The target was a YdgH/BhsA/McbA-like domain-containing protein, possibly just one domain of it: MKSLTKAFAVIALTTASFATFAATEVNSAPAGEHSIGTISESVDSGDVGVLHEKLAAKAAQEGASSYQIISTLGQNNVSGSAEIYK

The starting design was a 92-residue minibinder: SMMERQLRVMRRFKRFFKRAKREAKRMKKRANRKNARIFKRLIELVDLTIEAIDIIIEEIKKGNVTARQHRRLADGLETAAILLLAAMKKHQ

Predicted starting complex, target first:
């Protein structure tokens, strides 16, 4: 059972790491890219890190090269939105 | 059987990540210095993912993986695969 827990943890870690390479978080609209819309996500845990991972994954799934988080709301149930660019 | 189906799914994921690793190595050789470092990191992460799949395969053989656990692991691996391909495409 300890071995399967390790596998779950490794998959979660590598998925998050792949997400950070798939779509880049930016603080302002990137030069040479244009907005292709907005996305939103939420997490029940209040874990902002998990929220950022979900936004990165969704941005990549939408074909974006980068995303800019434009709002976050809540403390125990955190939601957020991002502008996505390609 | 359920075990045979579970093993088939995980072996398919293993083949995918091994193939992706070979492609990432080819991309690394052609990349500039910055992107070569990114591909090196992606390759390391793929190796970790393959190790996790091998653990899952051994636990399936022992009968230690429920249908629910297998589904969660497979869903996680599918997401990882999608993101890996997107990362490779972005930096090629």
């Amino acid at each position: 059972m300890k071995s399967l827990t390790k596998a779950f943890a490794v998959i979660a870690l590598t998925t998050a790491s792949f997400a950070t390479f798939a779509a880049t978080e930016v603080n302002s609209a990137p030069a040479g890219e244009h907005s292709i819309g907005t996305i939103s996500e939420s997490v029940d845990s209040g874990d902002v890190g998990v929220l950022h991972e979900k936004l990165a994954a969704k941005a990549a799934q939408e074909g974006a090269s980068s995303y800019q988080i434009i709002s976050t709301l809540g403390q125990n149930n955190v939601s957020g939105s991002a502008e996505i660019y390609k | 059987s359920m075990m045979e189906r579970q093993l088939r799914v995980m072996r398919r994921f293993k083949r995918f990540f091994k193939r992706a690793k070979r492609e990432a190595k080819r991309m690394k050789k052609r990349a500039n210095r910055k992107n070569a470092r990114i591909f090196k990191r992606l390759i390391e992460l793929v190796d970790l993912t393959i190790e996790a799949i091998d653990i899952i395969i051994e636990e399936i053989k022992k009968g230690n993986v429920t249908a629910r656990q297998h589904r969660r692991l497979a869903d996680g691996l599918e997401t990882a695969a999608i993101l890996l391909l997107a990362a490779m495409k972005k930096h090629q």

The site lay mainly along the target's N-terminal helix. Binder helices 2 and 3 ran beside its largely hydrophobic face, from L4 past I11 to F18 and F21, and helix 3 also reached the target's A57 and T24. All structures and outcomes here were computed, not measured, so the predicted effects on binding may be mistaken.

## Design 1: Q69F+L77V

Q69F+L77V ranked level with the starting design. Both positions sat in binder helix 3. The glutamine had rested against the target's F8, whereas phenylalanine met L4, and valine kept the leucine's contact with I11. Binder A52 also reached I11, but R72 left F8 and I55 left K6. These gains and losses may have cancelled out.

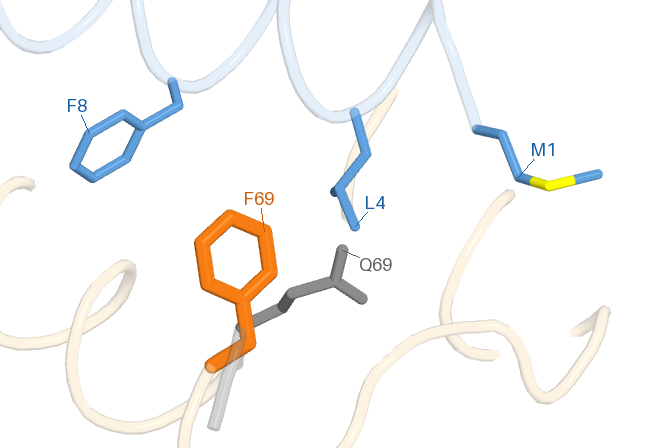
Q69F beside target M1, L4 and F8, with the old side chain in gray, the new one in orange and target residues in blue. Here and below, any dashes link polar atoms that lie close in one sampled model; the text counts only contacts that most of the models share.

## Design 2: L77F

L77F made no real difference to the ranking. The ring lay against target I11, as leucine had, while binder T49 lost its hydrogen bond to T14 and A80 slipped off T15. Position 77 seemed to accept hydrophobic side chains of different sizes.

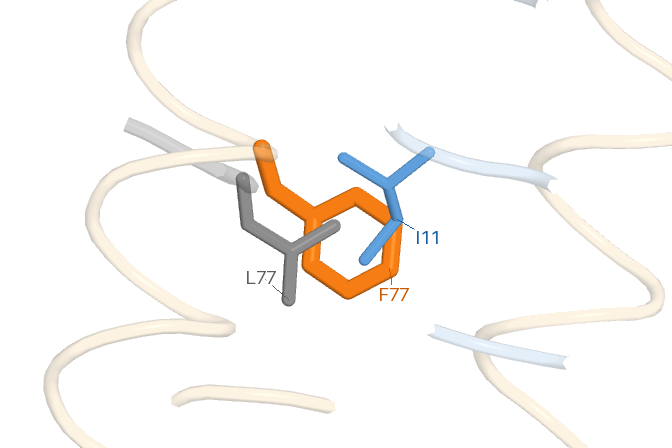
L77F next to target I11.

## Design 3: R41Y

With R41Y, in helix 2, the ranking again held steady. Arginine and tyrosine both leaned on target F21. Arginine's long stalk can cover an aromatic ring, so tyrosine may have added little.

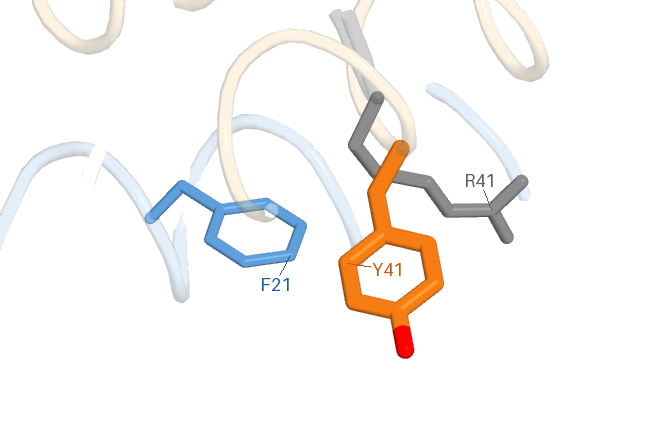
R41Y next to target F21.

## Design 4: E59W

E59W ranked on a par with the start, which remained the current lead. Near the end of helix 2, tryptophan kept the glutamate's contacts with target S3 and L4 and added a hydrogen bond to the backbone of K2. Binder I55 lost S3, however, perhaps offsetting that gain.

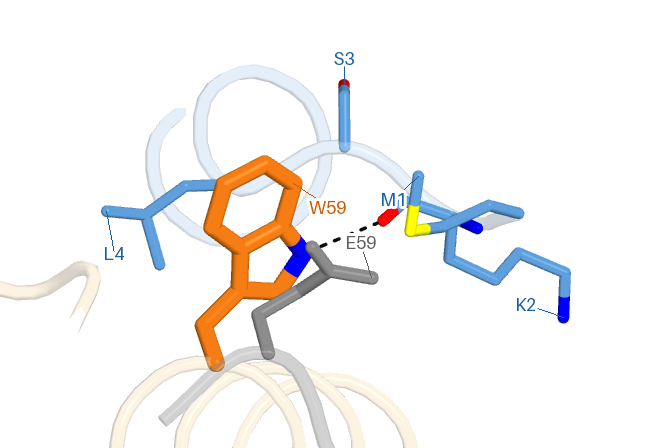
E59W at target M1, K2, S3 and L4.

## Design 5: L73E+K90R

L73E+K90R ranked better and became the current lead. Both mutations were in helix 3. Leucine 73 had sat against target F8, but glutamate only grazed L4 and F8. Arginine 90 kept the lysine's hydrogen bond to T24 and dropped the one to the S65 backbone.

Neither looked like a local gain. Elsewhere, though, binder A52 reached target I11, I82 reached Q61 and L83 reached A22, while I55 left K6. A better overall fit may explain the result, but neither mutation was tested alone.

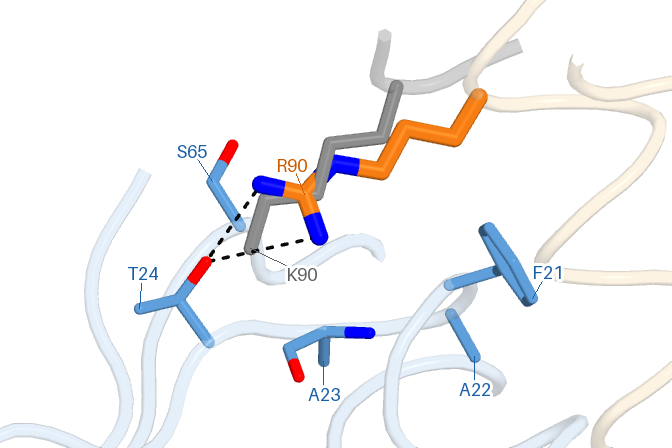
K90R among target F21, A22, A23, T24 and S65.

## Design 6: L42D+L84I

L42D+L84I ranked far worse than the current lead. In helix 2, L42 had touched both target F18 and F21, and aspartate kept only F18. In helix 3, isoleucine 84 still met F18. Binder I38 and R41 came off F21 and V46 came off F18, while R71 and D75 found the target around D44, suggesting a shifted pose. A charge beside aromatic rings was a plausible culprit, although L84I could have contributed.

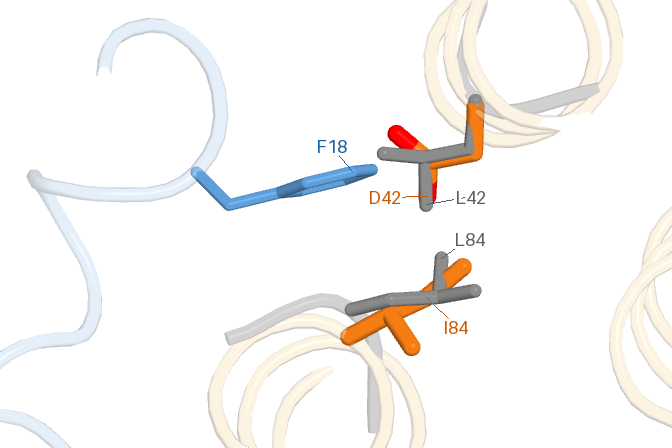
L42D+L84I around target F18, with the old binder laid onto the new pose.

## Design 7: L77F+L83T

The ranking got worse with L77F+L83T. Position 77 stayed on target I11. In helix 3, L83 had bridged two target helices, touching F18, A19 and A22 on one and A56 and A57 on the other. The shorter, more polar threonine reached only F18 and A19, and binder T79 and I82 lost E53 and A57. New contacts from E73 and R90 evidently did not compensate. Since L77F had been neutral in the starting design, L83T was the likelier cause.

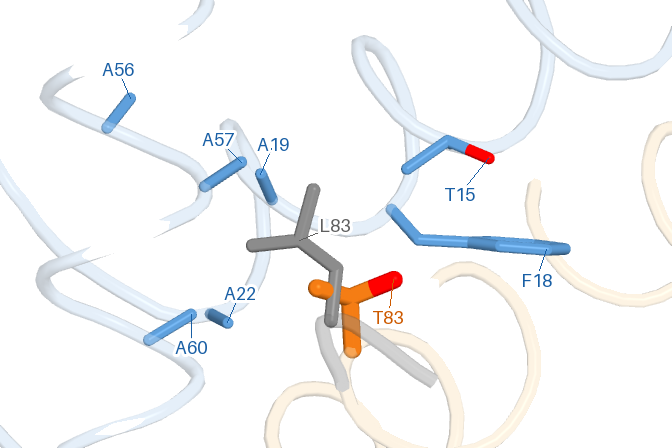
L83T among target T15, F18, A19, A22, A56, A57 and A60.

## Design 8: I82M

On its own, I82M ranked worse. Isoleucine, in helix 3, had rested on target A57 and Q61, whereas methionine made no lasting contact. Binder T79 also lost E53, and L83 lost A22 and A56, though R90 gained a hydrogen bond to the F21 backbone. The stiffer, branched isoleucine may have seated this part of the helix better.

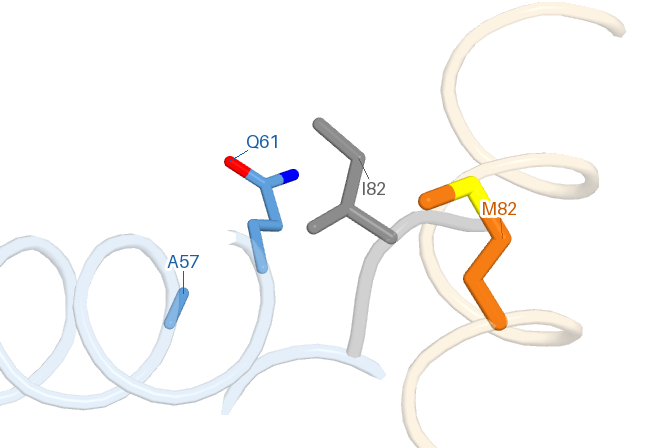
I82M near target A57 and Q61.

## Design 9: L84Y+A87I

L84Y+A87I, both in helix 3, produced a far worse ranking. Tyrosine stayed on target F18, and isoleucine added F18 to the alanine's contacts with F21 and A22. Binder G76 and A86 gained contacts too. However, L83 left A22, and the hydrogen bonds from R90 to T24 and from H91 to the F21 backbone disappeared. The extra bulk at one or both positions probably displaced the end of the helix.

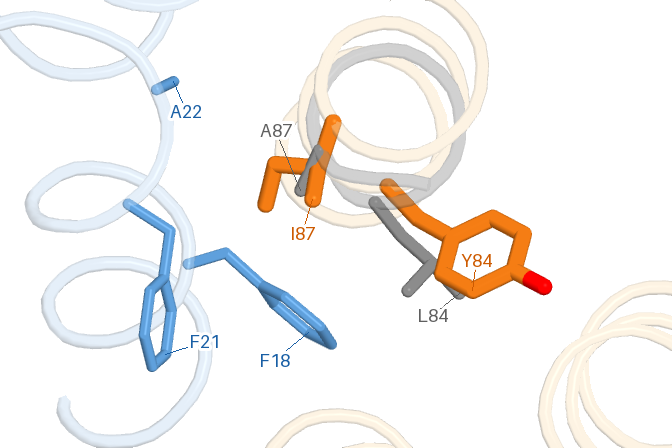
L84Y+A87I near target F18, F21 and A22, with the old binder laid onto the new pose.

## Design 10: E59D+A80P

E59D+A80P left the ranking essentially unchanged. Aspartate still touched target L4, and proline kept the alanine's contacts with T15 and F18, though binder I56 lost A7 and V65 lost L4. Proline usually strains a helix, and the contacts did not explain why it was tolerated within helix 3.

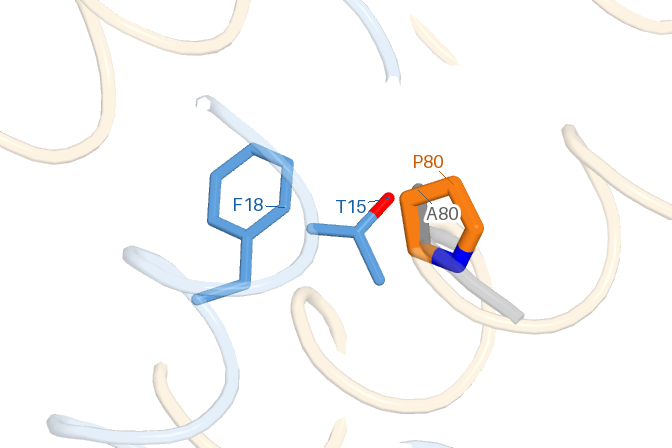
A80P against target T15 and F18.

## Design 11: E59P

E59P ranked far worse. Proline kept the contact with target L4, and binder I56 gained I11. Much further along helix 2, however, R41 lost F21, and L42 and V46 lost F18. Proline cannot donate a backbone hydrogen bond, so it may have distorted this helix or changed how it lay on the target.

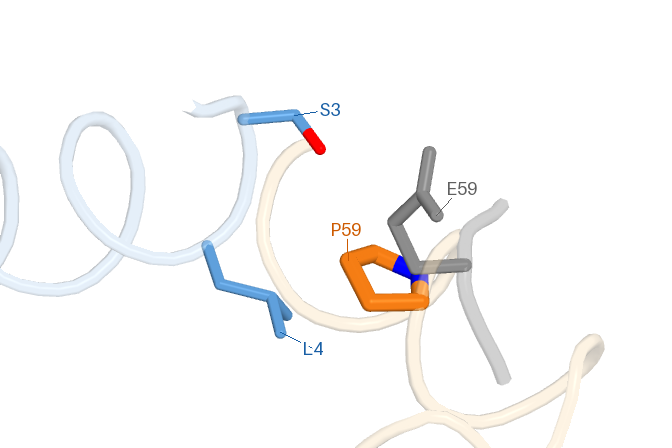
E59P beside target S3 and L4.

## Design 12: Q69R

Q69R ranked better, joining L73E+K90R in the current lead. Glutamine had only brushed target L4 in the previous lead, while arginine settled against it. Its longer side chain may cover the leucine while leaving the charged tip in water. Phenylalanine had also reached L4 without benefit, albeit with L77V and in the starting design, so contact alone may not be the explanation.

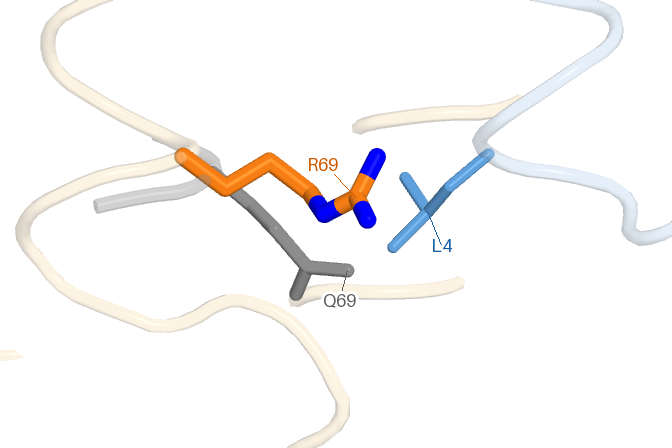
Q69R next to target L4.

## Design 13: F17Y

F17Y, in binder helix 1, ranked far worse than the current lead. Phenylalanine had only skimmed target F18, and tyrosine made no persistent contact. Binder L48 lost T14, A52 lost I11, and the salt bridge from D75 to target K54 broke. Such scattered losses suggested that the added hydroxyl disturbed the binder's own packing.

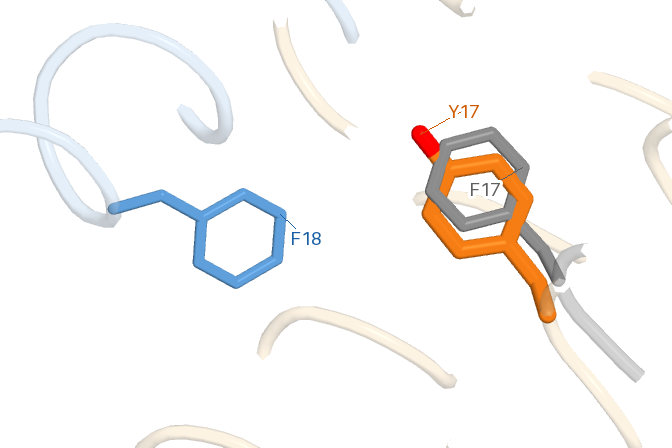
F17Y near target F18.

## Design 14: E59D

Alone, E59D ranked far worse. Glutamate had touched target S3 and L4, but the variant could not be placed reliably, so its contacts offered no explanation. The same mutation had been tolerated alongside A80P, before Q69R was adopted. Its effect apparently depended on the surrounding sequence.

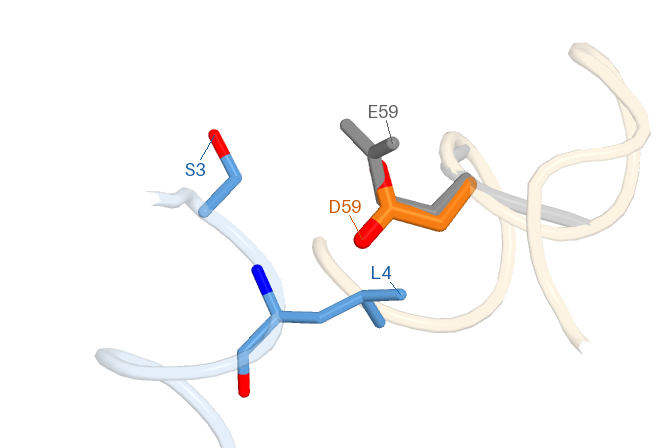
E59D near target S3 and L4, with the variant laid onto the earlier design's pose.

## Design 15: M3R+I82M

The ranking was far worse for M3R+I82M. Position 3, in helix 1, had no regular target contact with either side chain. Methionine 82 lost target A57 and only just reached Q61. Binder L83 left A22, and the D75 salt bridge to K54 disappeared. This echoed I82M alone, but the steeper drop could have reflected M3R or the changed lead.

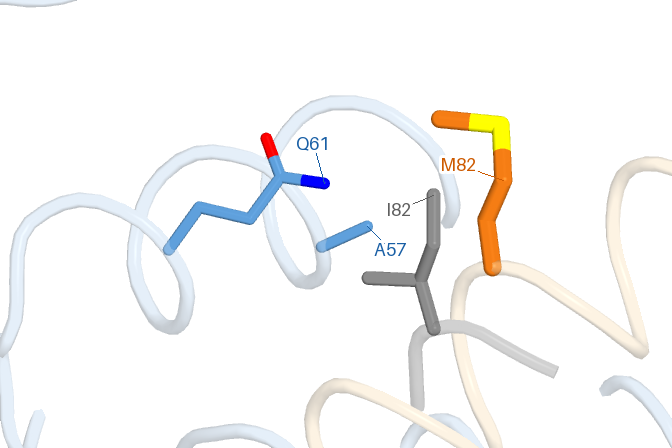
I82M near target A57 and Q61.

## Design 16: T79I+I82M

T79I+I82M ranked worse. In helix 3, isoleucine 79 kept the threonine's contacts with target T15, E53 and K54. This time methionine held A57 and Q61 and added K58, and binder E78 formed a salt bridge with K54. Helix 2 fared less well: R41 lost F21, V46 lost F18, and T49 lost its hydrogen bond to T14. Gains on one helix seemed to come at the other's expense.

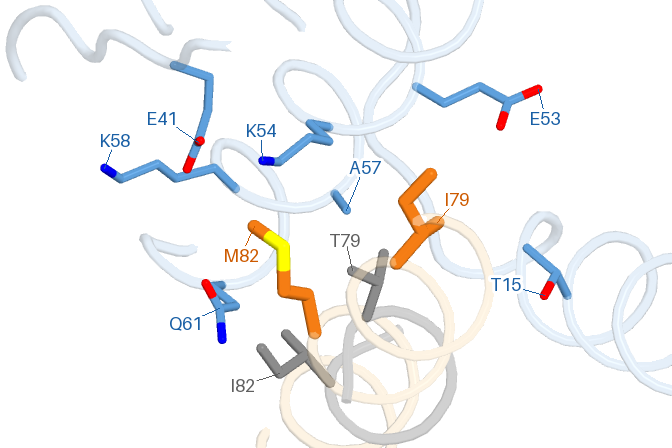
T79I+I82M among target T15, E41, E53, K54, A57, K58 and Q61.

## What the target wants

The best design was design 12, carrying Q69R+L73E+K90R. It ranked far better than the start, with a confidently predicted interface.

Its sequence was: SMMERQLRVMRRFKRFFKRAKREAKRMKKRANRKNARIFKRLIELVDLTIEAIDIIIEEIKKGNVTARRHRREADGLETAAILLLAAMKRHQ

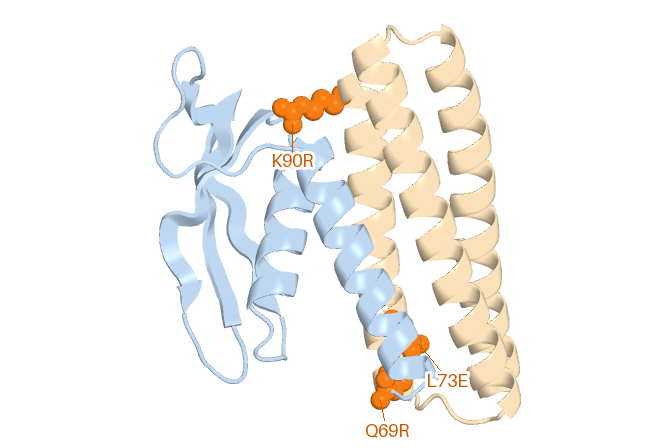
The final complex, with the target in pale blue, the binder in pale orange and side chains that differ from the start as orange spheres.

The predictions favor hydrophobic cover for target F18 and F21, supplied by binder I38, L42, L45, V46 and L84, with a small alanine at 87. They favor leucine at 83 to bridge the target's helices, and isoleucine over methionine at 82. Position 77 appears to accept various hydrophobic side chains against I11.

Around this core, the predictions favor arginine at 69 against target L4, and E73 together with R90. The best model also kept hydrogen bonds from binder T49, R90 and H91 to target T14, T24 and the F21 backbone, plus the salt bridge from D75 to K54.

They argue against charge at 42, added bulk at 84 and 87 together, and a short polar residue at 83, though each was tested only in a pair of mutations. They also disfavor tyrosine at 17, proline at 59 and, in the final sequence, aspartate at 59. New contacts did not improve the ranking when the binder loosened its modelled hold on F18 and F21.